Side-chain preferences of a minibinder against a flavin oxidoreductase

A lysine on a loop of the target, a flavin oxidoreductase from the Terrabacteria group, marks the site considered here, which also includes several phenylalanines, a strand edge and scattered arginines. An 89-residue minibinder meets the lysine with its second helix and continues across the site with a loop and a short strand. All structures and effects described below come from computation, and none has been measured at the bench.

Target sequence: MDEAALDVRELRNCFGRFATGVTVVTCAHEQGKHGFTANSFTSVSLDPPLVLVSVDRRTRALPFLKDNHFTINMLKEEQRSVAMHFAGKPETNPPFEWEGTRVKNSLAYIECEPWAEYDGGDHVLIVGKVKKFDYHDGVPLGFYSGNFSKVEPL

Starting binder sequence: GAEERVLAFLELLEEKGVDIDEFVALLHIKTGSHIFDYYEPPGAEESSNLEEGEKYSKREDLKANIEFLSDFSEEELEEELEDYLESQQ

Predicted starting complex, target first:
């Protein structure tokens, strides 16, 4: 209360210096399927096999992530349009196909059951236990300083 | 109100030749905001429910932009636009 507030915009810019891949988190329930683009993915543990995404408390999908299996779909460089589609700008003619609850042709997918959730302030930390996964050759779609980025070996 | 401010901002983006879809998508990812996730109603099972769900999904483009961008003040939107234009070189 007594401390000066941090400049949130500058903090976000600071966070942006940490390059990430791009994922689409998908889930299904009796009323349909949801998906949203996120770059908050991290691996947590191999034993048990756990992963984490940080999810905005206002997202419509959040209640379903707590009670249903969900999939983390890591995107390829050529799937930039898929990332845009799931980032709040859905297209009438979607640039992807479903494969079950997965985004077809992703770089990798991780299917999870809900494991735990933790308070993350204006977000919830959703931890999933890995049930199934696969990965493929390809070049990841990157995100750096607020923009999509190429990822190249040094 | 907020709607008028956002509509004026979207018009500004058009005047500057900014790809609005790209700007909004990048801002969503940058802020970690997932307010408007993609929703697809049950696919091949029921036609009437599918039609209602499809209408909702397709009609929400402008509404989604207004709701999301309303979280930002005019000053914040100007700053985000400045950051975006700088990132384009």
């Amino acid at each position: 209360m007594d401390e000066a507030a941090l400049d949130v915009r500058e903090l976000r810019n600071c966070f942006g210096r940490f390059a990430t891949g791009v994922t689409v988190v998908t889930c299904a329930h009796e009323q349909g399927k949801h998906g949203f683009t996120a770059n908050s993915f991290t691996s947590v543990s191999l034993d048990p096999p756990l992963v984490l995404v940080s999810v905005d408390r206002r997202t419509r999908a959040l209640p379903f992530l707590k009670d249903n299996h969900f999939t983390i779909n890591m995107l390829k460089e050529e799937q930039r349009s898929v990332a845009m589609h799931f980032a709040g700008k859905p297209e009438t003619n979607p640039p992807f196909e479903w494969e079950g609850t997965r985004v077809k042709n992703s770089l990798a997918y991780i299917e999870c059951e809900p494991w735990a959730e933790y308070d993350g302030g204006d977000h919830v930390l959703i931890v999933g236990k890995v049930k199934k996964f696969d990965y493929h050759d390809g070049v990841p779609l990157g995100f750096y300083s607020g923009n999509f980025s190429k990822v190249e070996p040094l | 109100g907020a709607e008028e401010r956002v509509l004026a901002f979207l018009e500004l983006l058009e005047e500057k030749g900014v790809d609005i879809d790209e700007f909004v998508a990048l801002l969503h990812i940058k802020t970690g905001s997932h307010i408007f996730d993609y929703y697809e109603p049950p696919g091949a099972e029921e036609s009437s429910n599918l039609e209602e769900g499809e209408k909702y999904s397709k009609r929400e483009d402008l509404k989604a932009n207004i709701e999301f961008l309303s979280d930002f003040s005019e000053e914040e939107l100007e700053e985000e636009l400045e950051d975006y234009l700088e990132s384009q070189q």

Each step makes one or two swaps in the running best, initially the starting binder, and is judged against it.

Once D83W and S87Y are introduced, the binder is predicted to be neither tighter nor weaker. In helix 4, W83 trades a salt bridge with target R9 for glancing contact around target G146, while position 87 still only grazes target N147. The bridge appears dispensable, and neither swap is kept.

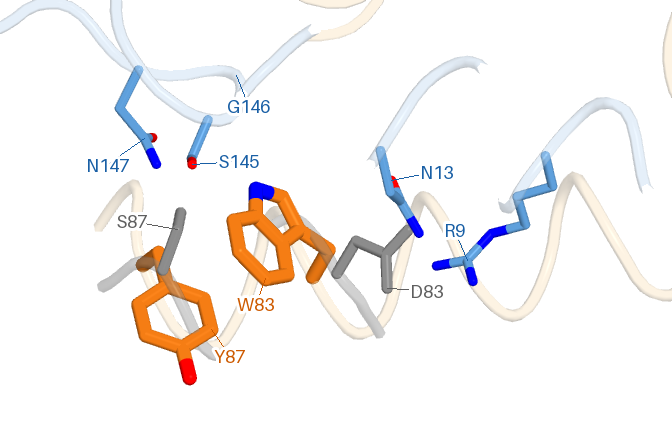
D83W and S87Y near target R9, G146 and N147, with old side chains gray, new ones orange and target residues blue. Here and below, any dashes link polar atoms that lie close in one sampled model; only those that persist from model to model count as bonds in the text.

For I29R with Q88Y, the predicted verdict is strongly unfavorable. Binder I29, in helix 2, nestles among target T37, N39, A87, F143 and F148, whereas binder Q88 hardly reaches the target. The variant cannot be placed reliably. Burying a charge in this largely nonpolar pocket is the likely cause, though the swaps are not tested separately.

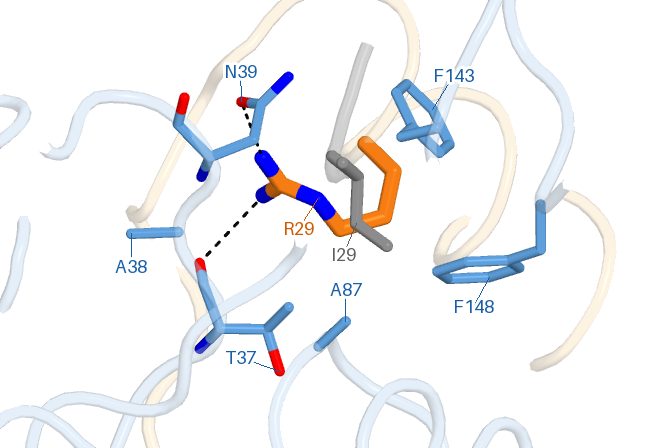
I29R among target T37, N39, A87, F143 and F148.

The variant carrying Y39H and P41H is modelled as an equivalent binder. In the binder's strand, histidine preserves the tyrosine's hydrogen bond to the target Q31 backbone and its contact with target H34, suggesting that one polar ring can replace another. Binder position 41 remains peripheral.

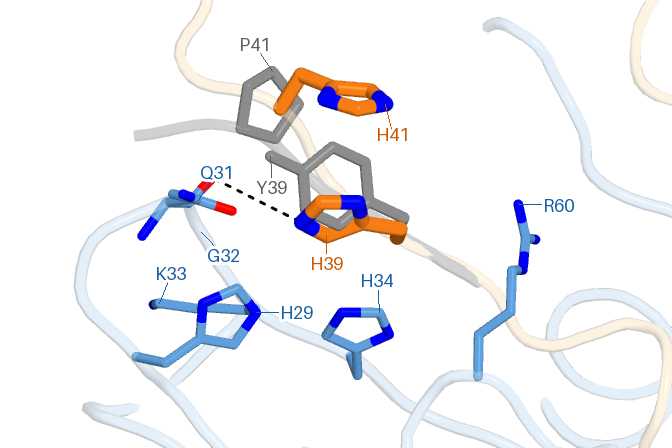
Y39H and P41H beside target Q31, G32 and H34.

Swapping in K30Q and G32M seems to do nothing to predicted binding. At the end of helix 2, Q30 bonds to the target G146 backbone where lysine bonded to target N13. Binder loop position 32 holds target H123 through its main chain, which methionine does too.

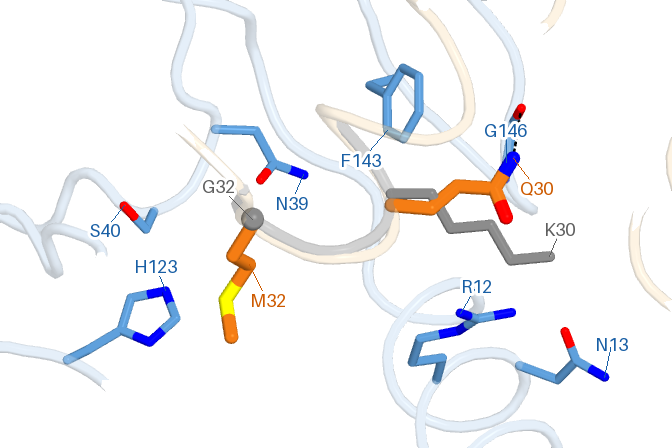
K30Q and G32M near target N13, H123, F143 and G146.

After L26R, the computed affinity is about the same. This helix 2 position loses contact with target F143 but stays against F148 and adds hydrogen bonds to target N147 and the G146 backbone. The polar gains may offset the lost packing.

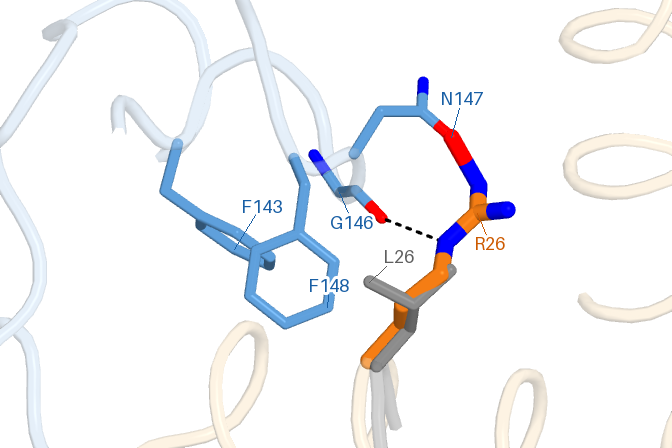
L26R beside target F143, G146, N147 and F148.

With H34N in place, the binder is predicted to become tighter. The binder's loop histidine rests against target F36, D56 and T59 and bonds to the D56 backbone. Asparagine instead bonds to the backbones of target T37 and F86, retaining the main-chain bond to T59. A compact amide, able to donate and accept hydrogen bonds, plausibly suits this backbone-lined spot. H34N is carried forward.

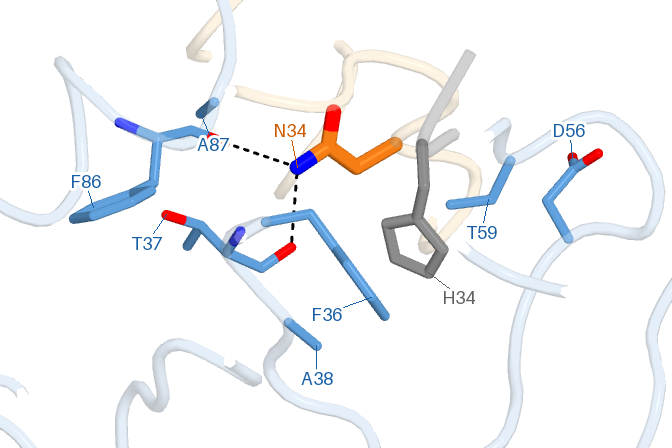
H34N among target F36, T37, D56, T59 and F86.

For D21E with Y38I, the computed verdict is unfavorable. Binder position 21, in helix 2, still lies against target K89. In the strand, I38 keeps the backbone pairing with target G35 but touches target P90 in place of F96, and binder F36 loses contact with target F86. Removing the aromatic ring may loosen this cluster, although D21E could contribute.

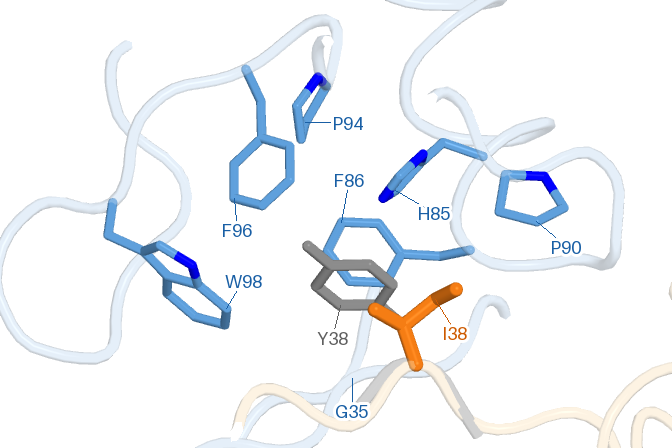
Y38I near target G35, H85, F86, P90 and F96.

The G53F and D61V variant is modelled as an improved binder. Neither helix 3 position has a persistent target contact beforehand; afterwards V61 rests on target P90, while F53 still has none. A nonpolar side chain against the proline ring is a reasonable explanation, but the gain belongs to the pair, and both join the running best.

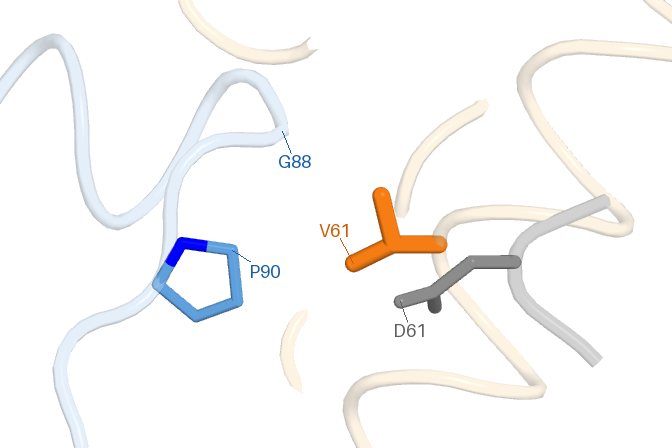
D61V beside target G88 and P90.

The Y39D swap seems to hurt predicted binding badly. Aspartate still touches target H34 but loses both the packing and the backbone hydrogen bond at target Q31. Since histidine is tolerated here, the position probably needs a ring's reach and a hydrogen-bond donor, and a short carboxylate offers neither.

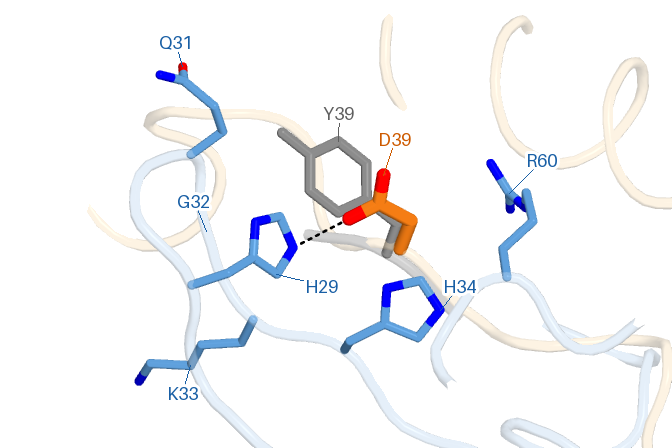
Y39D near target Q31, H34 and R60.

After I35V and E67I, the expected affinity is essentially unchanged. The smaller loop residue V35 lets go of target D56 but stays on R58. In helix 3, I67 maintains contact with that arginine and adds a main-chain hydrogen bond to it, so the site remains covered.

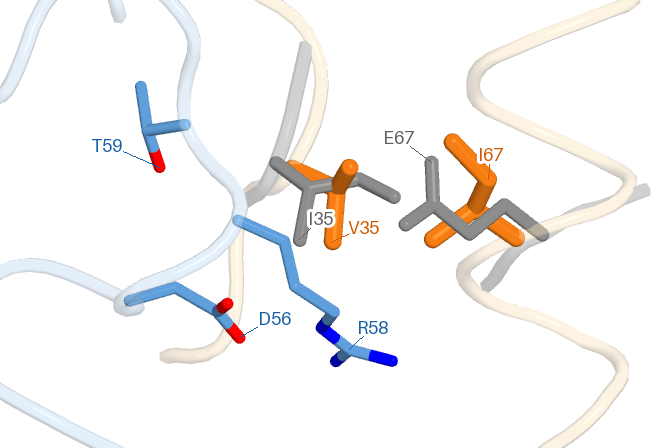
I35V and E67I beside target D56, R58 and T59.

Once N34M and I35F are introduced, the binder is predicted to be far weaker. Methionine lies against target F36, T37 and A38 but cannot reproduce the amide's bonds to the target backbone, and binder F35 retains target R58 while losing D56. Lost polar contacts and extra bulk in the loop may both be responsible.

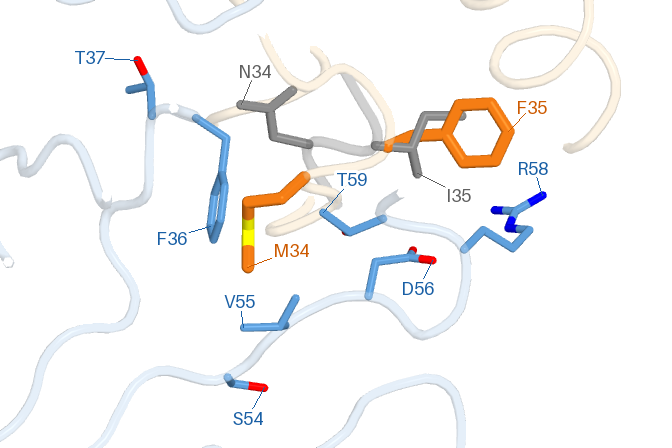
N34M and I35F among target F36, T37, D56, R58 and T59.

For I35L, the predicted verdict is neutral. Leucine touches target D56 and R58 just as isoleucine does. Taken with the valine variant, this suggests that the loop position accepts various modest aliphatic side chains.

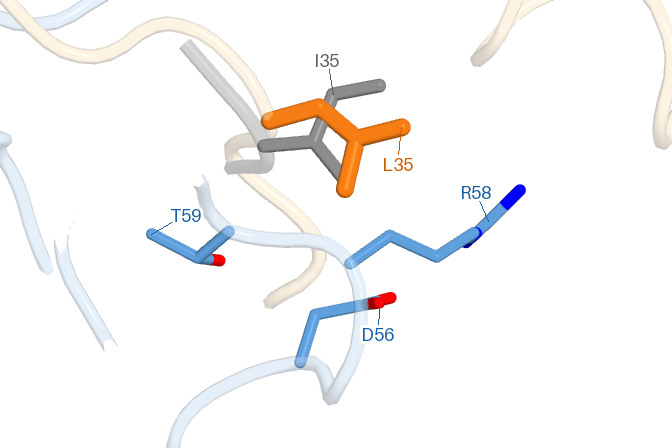
I35L beside target D56, R58 and T59.

The G32N variant is computed to be an equivalent binder. Its main-chain hydrogen bond to target H123 persists, as it does with methionine, so glycine does not appear necessary at this point in the loop.

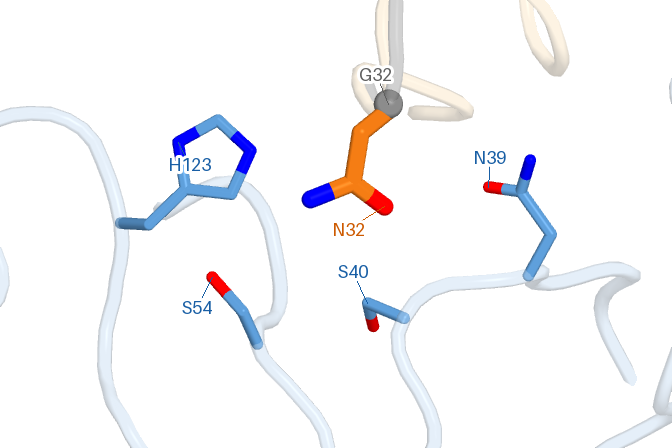
G32N near target N39, S40 and H123.

Together, E22K and E54A seem to leave predicted binding where it was. In helix 2, K22 gives up salt bridges to target R80 and K89 but still leans on M84. In helix 3, A54 loses a hydrogen bond to target T92. These polar contacts apparently add little on balance, perhaps because water competes for them.

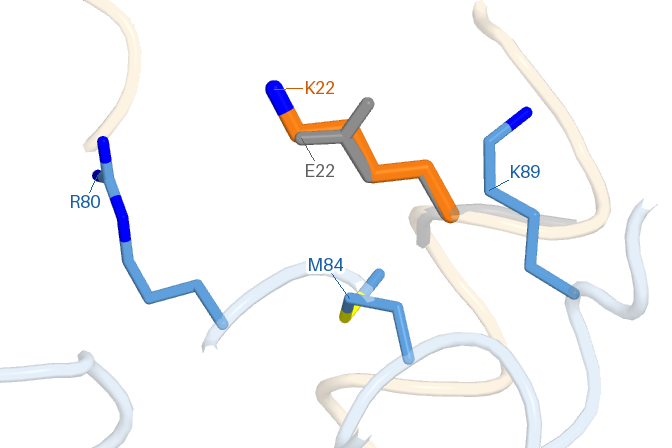
E22K beside target R80, M84 and K89.

After E79F and D83L, the modelled affinity is much the same. Both helix 4 positions lose their salt bridges with target R9, although F79 still lies against it. Binder F72 and E76 pick up contacts with target R12, and E76 with R9, which may compensate.

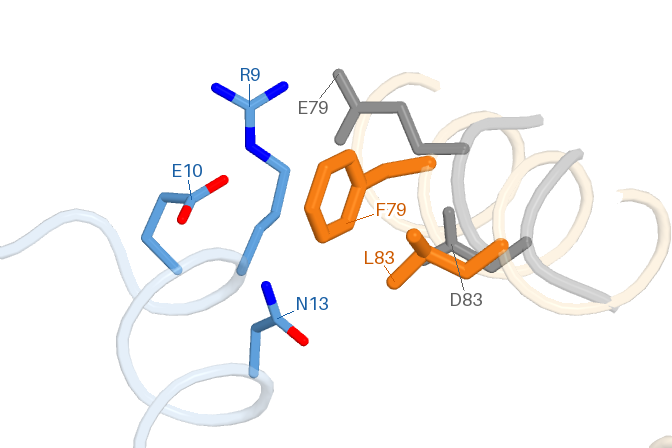
E79F and D83L near target R9, E10 and N13.

With H28M and N34Q introduced, the binder is expected to be neither tighter nor weaker. In helix 2, M28 loses the hydrogen bond to the target A87 backbone. Binder Q34 bonds to the backbone of target D56 instead of T37 and F86, much as the original histidine does. An amide thus seems suitable in either arrangement, and the contacts alone do not explain why histidine fares worse.

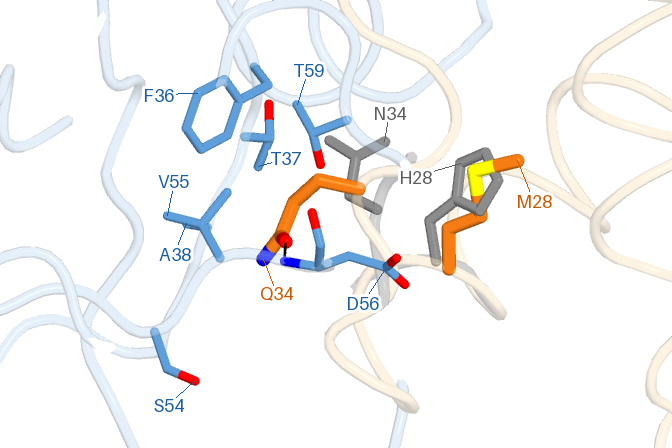
N34Q and H28M, with target F36, T37, D56 and T59.

For H28W with P41Q, the modelled verdict is unfavorable. Tryptophan replaces the bond to target A87 with packing against A87 and G88, while binder A25 and L26 lose contact with target G88 and M84, respectively. Binder Q41 remains marginal. Because the methionine variant loses the same bond without penalty, bulk disturbing helix 2 is the likelier cause.

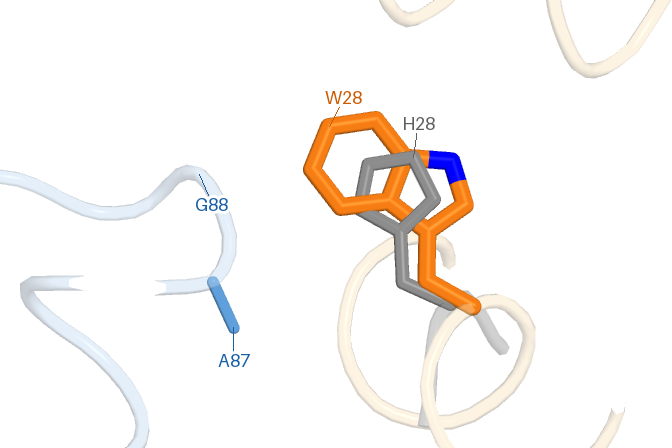
H28W beside target A87 and G88.

The S57L and D71G variant is predicted to be an improved binder. In helix 3, L57 reaches target P90 where serine makes no lasting contact, and G71 gives up a salt bridge with target R58. Further nonpolar cover of the proline may explain the gain, though neither swap is isolated. Both are kept.

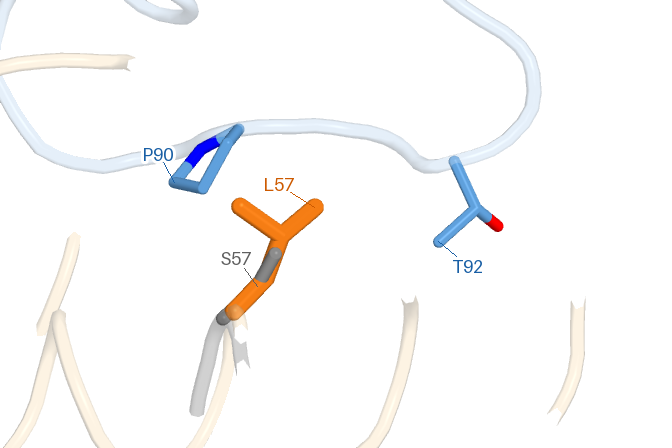
S57L near target P90 and T92.

The overall best design therefore carries H34N, G53F, S57L, D61V and D71G. Its predicted binding is far better than that of the start, and its interface is modelled with confidence.

Final binder sequence: GAEERVLAFLELLEEKGVDIDEFVALLHIKTGSNIFDYYEPPGAEESSNLEEFEKYLKREVLKANIEFLSGFSEEELEEELEDYLESQQ

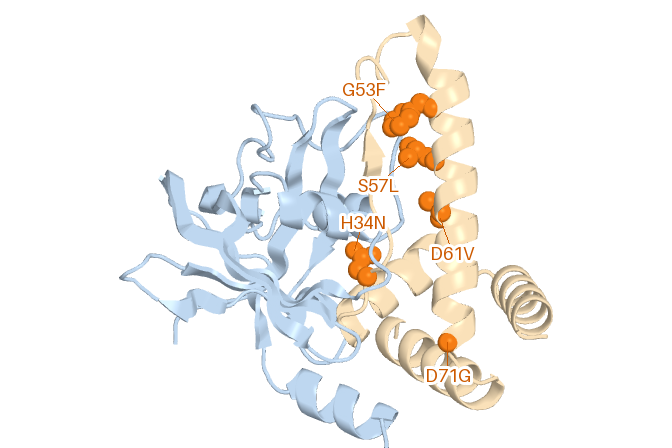
The final complex, with the target pale blue, the binder pale orange and side chains that differ from the start as orange spheres.

The predictions favor a binder that seats a nonpolar residue such as I29 against target F143 and F148 and pairs its strand with target K33 and G35. On that strand they favor tyrosine at binder position 38 and a hydrogen-bonding ring, tyrosine or histidine, at 39. In the binder's loop they prefer an amide at 34 and a modest aliphatic residue at 35, and in helix 3, nonpolar side chains at 57 and 61 against target P90.

The choices to avoid are aspartate at binder position 39 and, on the less direct evidence of paired swaps, arginine at 29, tryptophan at 28, isoleucine at 38, and methionine at 34 combined with phenylalanine at 35. Binder positions 26, 30 and 32 tolerate the replacements tried, and the salt bridges from 22, 71, 79 and 83 appear expendable. Overall, the predictions favor well-fitted nonpolar packing and hydrogen bonds to the target's backbone over charge pairing around the site.